The target is a superoxide dismutase family protein from an unclassified Streptomyces, possibly a single domain of it.

Target sequence: MNLVPAGAPIEVVQRGGHGRVSVSVRVEGLAAGRAYGAHVHQGECGGDPAAAGGHYQHREDPVQPSMDPACANPESEVWLGFTTDAHGAGAASARQSRELRSGEARSVVLHGMPGGAGARIACFTVAFEPAAVESMPFGRVSVAPVPVKSPVHRGR

Starting minibinder sequence: MRLYYYEVTATSPDGETYKIWRAGRDADEARRSLVTSRNMPPDFNEADWRIEVRRIKGQWEAFR

This is the structural model for those sequences.
Amino acid sequence: MNLVPAGAPIEVVQRGGHGRVSVSVRVEGLAAGRAYGAHVHQGECGGDPAAAGGHYQHREDPVQPSMDPACANPESEVWLGFTTDAHGAGAASARQSRELRSGEARSVVLHGMPGGAGARIACFTVAFEPAAVESMPFGRVSVAPVPVKSPVHRGR
Amino acid sequence: MRLYYYEVTATSPDGETYKIWRAGRDADEARRSLVTSRNMPPDFNEADWRIEVRRIKGQWEAFR
Repeated sequence: MNLVPAGAPIEVVQRGGHGRVSVSVRVEGLAAGRAYGAHVHQGECGGDPAAAGGHYQHREDPVQPSMDPACANPESEVWLGFTTDAHGAGAASARQSRELRSGEARSVVLHGMPGGAGARIACFTVAFEPAAVESMPFGRVSVAPVPVKSPVHRGR
Repeated sequence: MRLYYYEVTATSPDGETYKIWRAGRDADEARRSLVTSRNMPPDFNEADWRIEVRRIKGQWEAFR
């Protein structure tokens, strides 16, 4: 039996701004009452599960697969594991106190077991970008900060 | 009917961004996710927010 049926609905949501990010995922059509692992990964999906590369980490581990708890933890990685409900739907959210680095978070990968221990069973290509990149028009830069009340009297 | 994958971006007037990646039959169906998603804030306003929809390479694949 395929753990993720063809056409199973998936939705990924990124909320960004003010130097922080929230990532949410929802998947439907899965086995009911089953726990899955899920993470944001570095690379895009390919035919090979390994194409997605390792987990995105704010504190990067040069050794892969990453097992160093200073790098492989919920503050450094984006953990989106869930247990499906009676209808086979699962959802999770993760909040981070800093934005994901541009170009370095390119997929969400599901694992057949909670955490990173299970085999990768499905992959969704998603290009996560920080909010500052998303708010700029192509070919333009954000405005410079406005000088604040440090002058004692404006224009005098 | 064929499904494609979309990236839907909504930017609030104060610069918060919400991006939704999902399948749809076309861009209009994908854009409708802004109305139905539980992750959009109650002050979302399609007329006031900057909205972009683009089709992406659909790569939601089960491994075997």

Every structure and effect described here is a prediction, and none rests on a binding measurement.

## Mutant 1: W60Y

What does W60Y do in the binder's fourth strand?

Result: The mutant is predicted to bind about as well as the parent sequence, which is kept. W60 packs against the target's V4, I10, V27, L110 and A122 to F124. Tyrosine gives up most of these but lies along target residues A6 to A8 and hydrogen bonds to the P5 backbone, which may compensate.

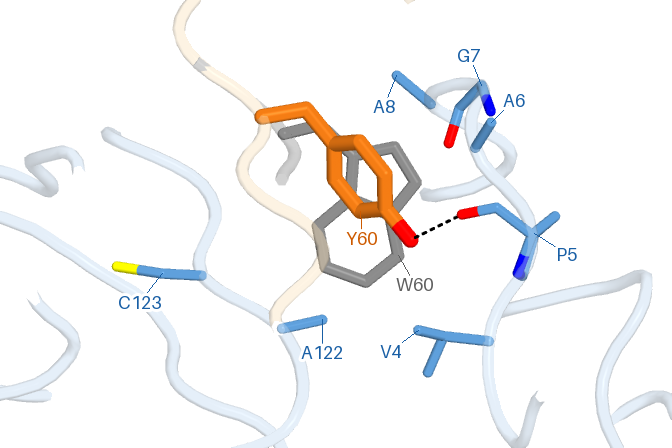
W60Y near the target's V4 to A8 and A122, with the old side chain gray, the new one orange and target residues blue. Here and below, any dashes link polar atoms that lie close in one sampled model; the discussion ignores those that don't recur across predictions.

## Mutant 2: E16M

How does E16M, in the second strand, affect binding?

Result: Predicted binding is essentially unchanged, and E16 stays. The salt bridge to the target's R15 disappears, while methionine packs along the target's G16, G17 and H18, perhaps offsetting the loss.

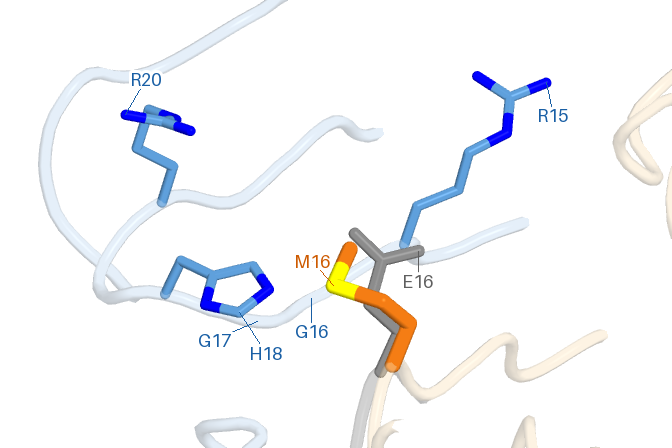
E16M beside the target's R15 to H18 and R20.

## Mutant 3: F63A

What follows from F63A, in the binder's C-terminal loop?

Result: This mutant is predicted to bind much worse and is discarded. F63 rests on the target's P49 and R120 to C123, whereas alanine reaches only I121. The backbone hydrogen bond to I121 survives, pointing to lost ring packing as the likely cost.

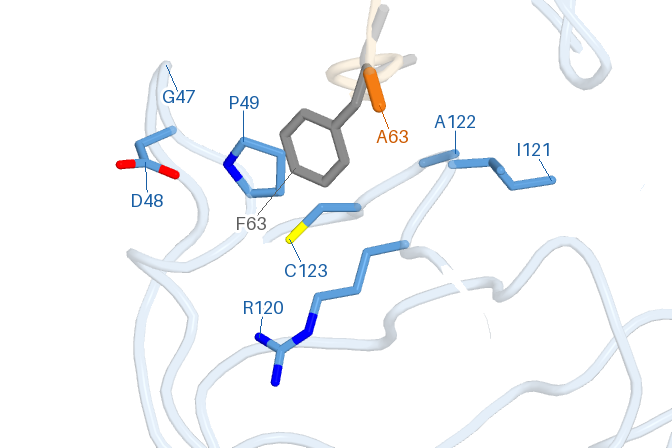
F63A with the target's P49 and R120 to C123.

## Mutant 4: Y5F and R50T

How do Y5F in the first strand and R50T in the third fare together?

Result: The pair is predicted to bind worse, so neither is kept. Binder position 5 still packs on the target's F124, and position 50 loses only a glancing contact with the target's S135. These small differences do not explain the decline or single out either edit.

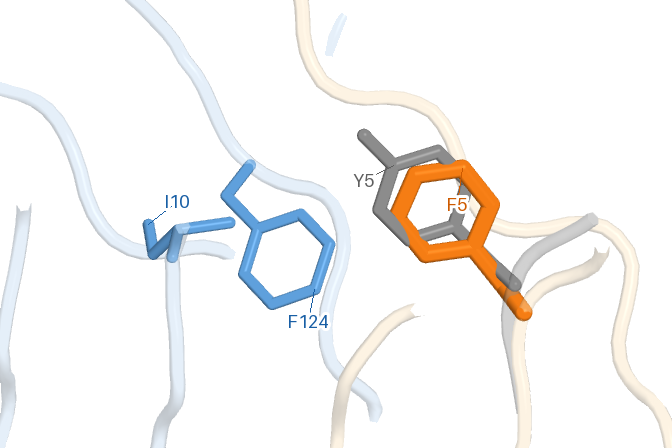
Y5F near the target's I10 and F124.

## Mutant 5: W21G

What happens with W21G in the second strand?

Result: The mutant is predicted to bind far worse and is set aside. W21 pairs its backbone with the target's V12 and packs on V12, Q14, F124, V126 and F128. With glycine, the binder cannot be placed reliably. Removing the side chain probably uncovers this largely hydrophobic patch and may loosen the strand.

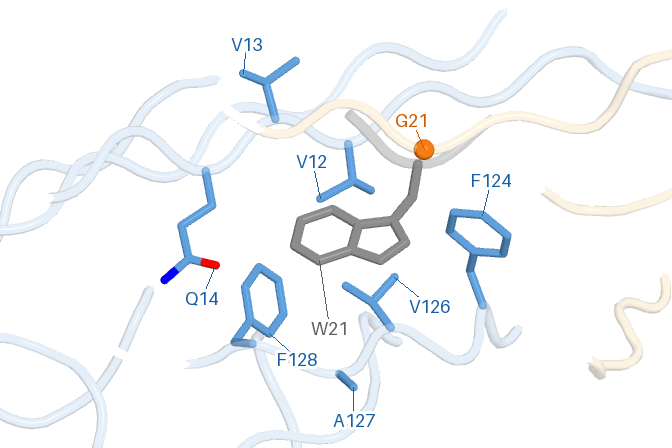
W21G laid onto the earlier pose, near the target's V12, Q14, F124, V126 and F128.

## Mutant 6: I20Y and Q59H

What comes of pairing I20Y in the second strand with Q59H in the fourth?

Result: Together they are predicted to bind much worse, and both are dropped. I20 packs on the target's E11 and V13, but tyrosine retains only V13, and the binder's S37 and N39 lose their former hydrogen bonds. H59 preserves the backbone bond to the target's T125. Crowding by tyrosine is plausible, though neither edit is tested alone.

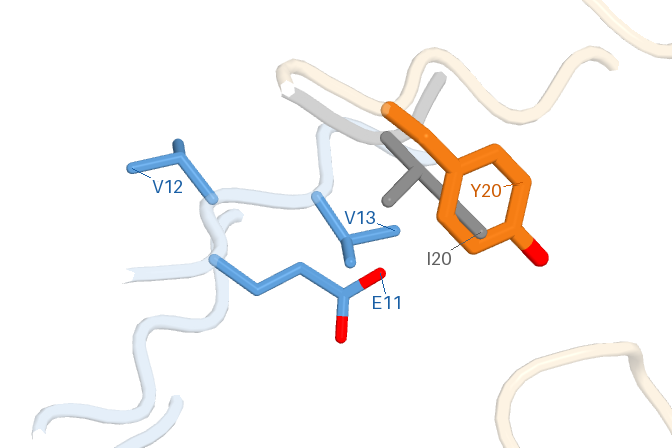
I20Y beside the target's E11 to V13.

## Mutant 7: E61F

How does the binder respond to E61F in its fourth strand?

Result: It is predicted to bind better, and this mutant becomes the parent sequence. E61 offers only a backbone hydrogen bond to the target's C123. Phenylalanine keeps it and adds packing on the target's C45, G46 and G47. Glycines leave their backbone exposed, which probably suits a flat ring.

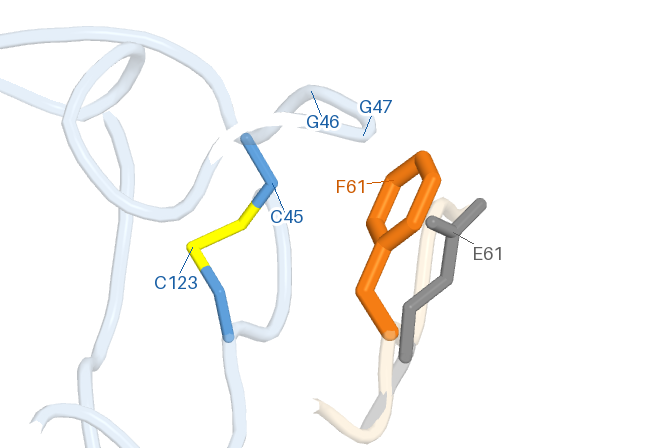
E61F with the target's C45 to G47 and C123.

## Mutant 8: F61A

What does F61A do at the same position?

Result: Alanine is predicted to bind worse, so F61 stays. The backbone bond to the target's C123 persists, but packing on C45 to G47 vanishes. This suggests that the ring itself contributes, beyond any benefit of removing glutamate's charge.

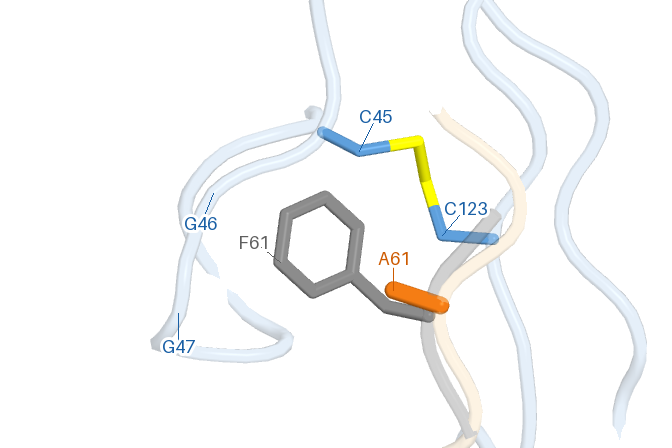
F61A near the target's C45 to G47 and C123.

## Mutant 9: E16Q

What is the effect of E16Q in the second strand?

Result: The mutant is predicted to bind worse and is not kept. Glutamine trades the salt bridge with the target's R15 for a hydrogen bond to H18. Methionine loses that bridge without penalty, so glutamine may simply compensate less well than methionine's packing does.

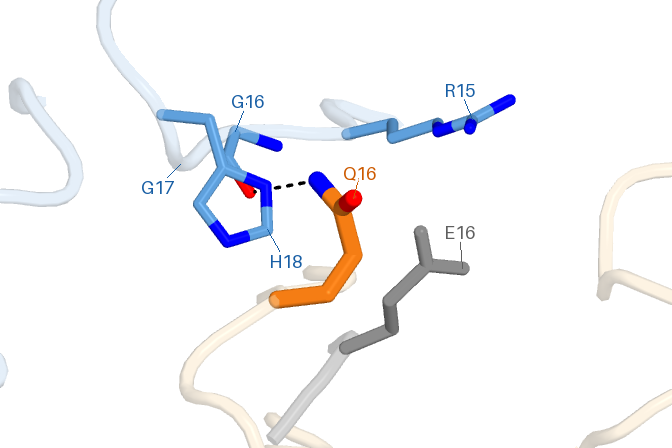
E16Q beside the target's R15 to H18.

## Mutant 10: S37H

How does S37H, in a binder loop, turn out?

Result: It is predicted to bind worse, and serine remains. In this parent sequence, S37 only grazes the target's E11 and V13. Histidine hydrogen bonds to E11 and packs on the target's R26, but the binder's E16 and Y18 lose their polar links to the target's R15. Those losses may outweigh the local gain.

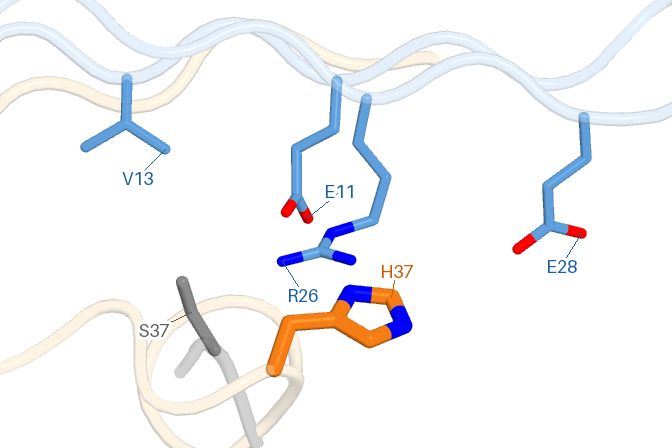
S37H near the target's E11, V13, R26 and E28.

## Mutant 11: W60D

What does W60D bring to the fourth strand?

Result: This mutant is predicted to bind far worse and is rejected. Tryptophan's contacts with the target's V4, I10 and A122 to F124 are gone, and aspartate finds no lasting partner. The binder shifts, and its Q59 loses the backbone bond to the target's T125. A short, charged side chain seems poorly suited to this hydrophobic pocket.

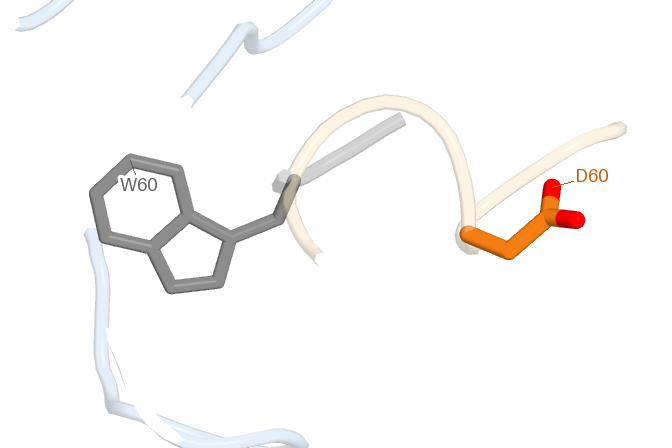
W60D with the old binder laid onto the new pose, where no target residue is close enough to draw.

## Mutant 12: F61L and F63A

How do F61L and F63A combine near the binder's C-terminus?

Result: The combination is predicted to bind worse, and the parent sequence stands. Leucine still covers the target's C45 and G46 but misses G47, while A63 again touches only the target's I121. The earlier F63A mutant makes that edit the likelier cause, leaving leucine's own effect unknown.

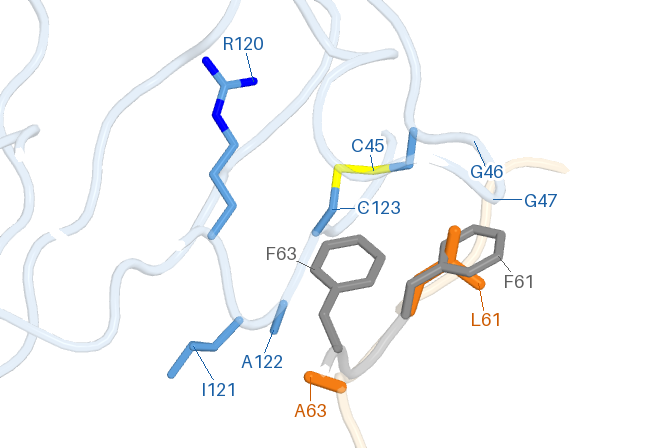
F61L and F63A with the target's C45 to G47 and R120 to C123.

## Mutant 13: Y5H and K19P

What happens when Y5H in the first strand accompanies K19P in the second?

Result: The mutant is predicted to bind much worse, and neither edit carries forward. No dependable binding position emerges. Y5 normally packs on the target's F124, while K19 pairs its backbone with the target's Q14 and forms a salt bridge with E134. Proline lacks a backbone NH and could disrupt strand pairing, but histidine may share responsibility.

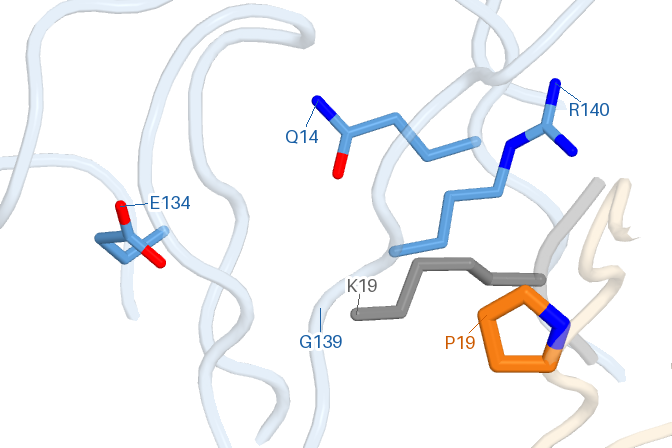
K19P near the target's Q14 and E134.

## Mutant 14: R22F

How does R22F fare in the second strand?

Result: Phenylalanine is predicted to bind far worse, so R22 is retained. Arginine packs against the target's E11 and forms a salt bridge with it. The ring makes no persistent contact and the binder moves, suggesting that a charged partner suits this spot better.

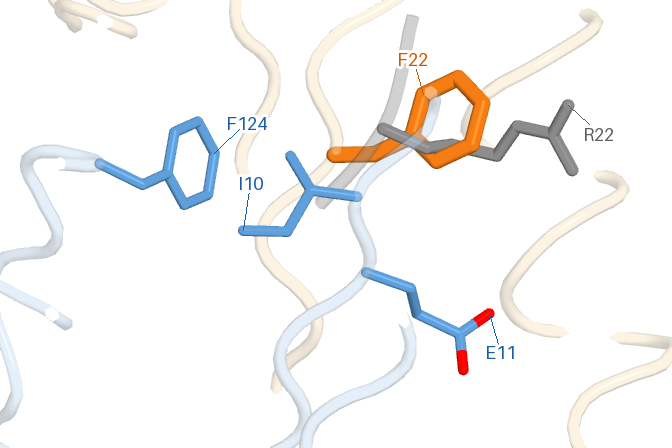
R22F near the target's I10, E11 and F124.

## Mutant 15: W21F and Q59D

What do W21F in the second strand and Q59D in the fourth do together?

Result: This mutant is predicted to bind better and becomes the parent sequence. F21 keeps the target's V12, F124 and V126 while releasing Q14 and F128, and both positions retain their backbone bonds. The binder's D14 and K19 gain hydrogen bonds to the target's H18 and E129, respectively. The smaller ring may let the strand settle, but the gain cannot be assigned to either edit.

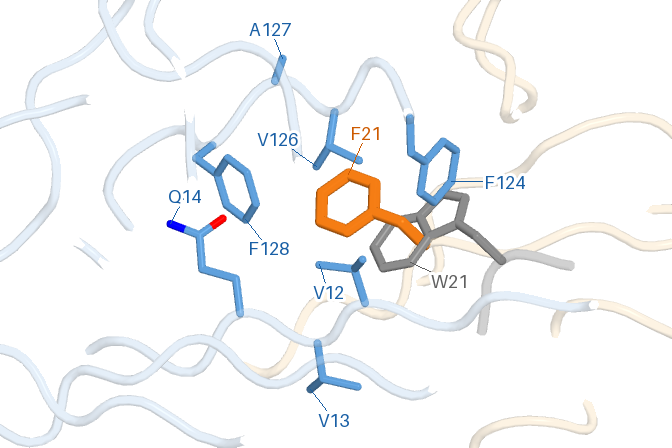
W21F with the target's V12, Q14, F124, V126 and F128.

## Mutant 16: W60Y

What does W60Y do in this parent sequence?

Result: Here it is predicted to bind worse, and W60 stays. Tyrosine again lies along the target's P5 to A8, leaving V4, L110 and C123, and the binder's K19 loses its bond to the target's E129. The same edit is neutral in the starting design, so its cost appears to depend on the surrounding sequence.

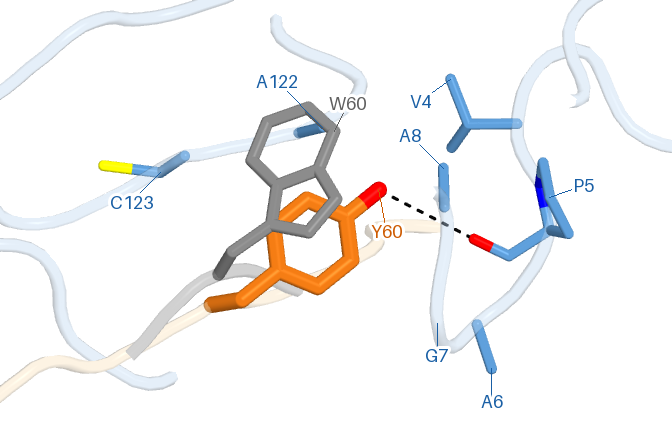
W60Y near the target's V4 to A8, A122 and C123.

## Mutant 17: F63Y

How does F63Y affect the C-terminal loop's binding?

Result: The mutant is predicted to bind about equally well, and F63 is kept. Tyrosine preserves packing on the target's P49 and I121 to C123, loses R120 and adds a hydrogen bond to the G46 backbone. Either ring appears adequate.

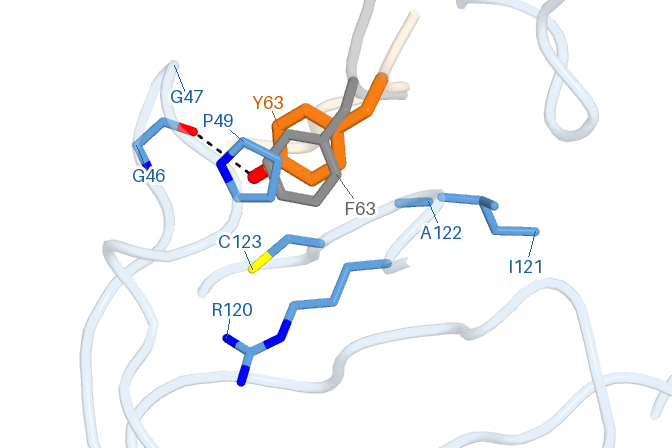
F63Y with the target's G46, P49 and R120 to C123.

## Mutant 18: S37N and D48S

What follows from the loop edits S37N and D48S?

Result: Predicted binding stays about level, and neither is adopted. Asparagine hydrogen bonds to the target's E11, as serine does in this parent sequence. Binder position 48 has no stable target contact before or after.

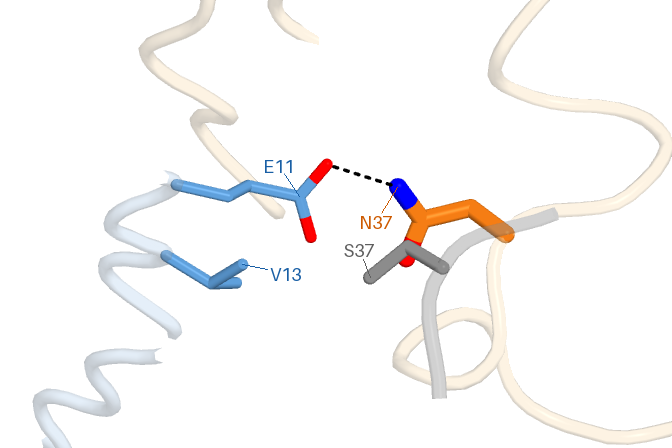
S37N beside the target's E11 and V13.

## Mutant 19: D48L

What does D48L do in that binder loop?

Result: No real change in binding is predicted, so D48 remains. Neither side chain engages the target consistently, which probably explains the tolerance.

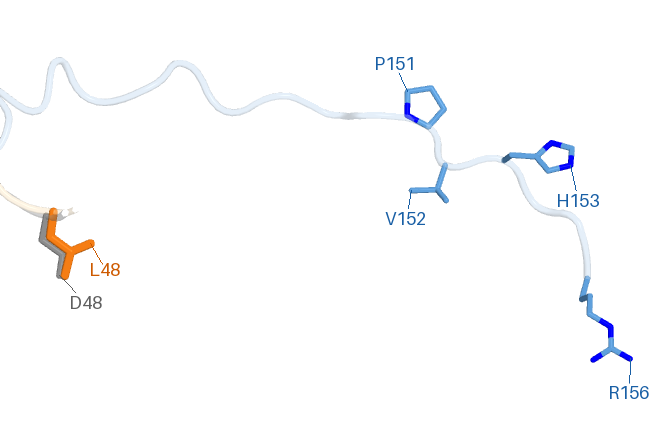
D48L with the target's P151 to H153 and R156.

## What the target wants

The best design is mutant 15, which carries W21F, Q59D and E61F and is predicted to bind much better than the starting design.

Final sequence: MRLYYYEVTATSPDGETYKIFRAGRDADEARRSLVTSRNMPPDFNEADWRIEVRRIKGDWFAFR

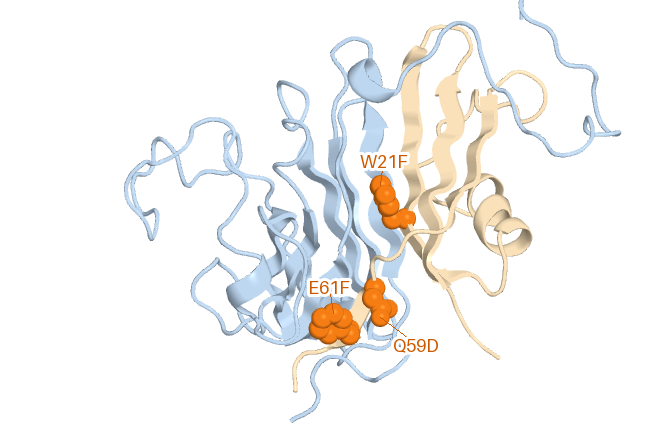
The final complex, with the target pale blue, the binder pale orange and side chains that differ from the start as orange spheres.

The predictions favor a binder that pairs backbones with two stretches of the target. Binder positions 17, 19 and 21 meet the target's G16, Q14 and V12, and positions 59, 61 and 63 meet its T125, C123 and I121.

They also favor aromatic side chains along these stretches. Binder position 21 covers the target's V12, F124 and V126, with phenylalanine preferred when combined with D59. Tryptophan is the most dependable choice at 60, against the target's V4, I10 and L110. Phenylalanine suits 61, beside the target's C45, and either phenylalanine or tyrosine suits 63, against its P49 and I121.

Among polar positions, the predictions support keeping R22, although its salt bridge to the target's E11 is not evident in the final model. They allow glutamate or methionine at 16 and a small polar residue at 37, while 48 tolerates varied chemistry.

The edits to avoid are those that strip the ring from 21, 60, 61 or 63, or put phenylalanine at 22, glutamine at 16 or histidine at 37. Proline at 19 and tyrosine at 20 are also suspect, though each is seen only alongside another edit.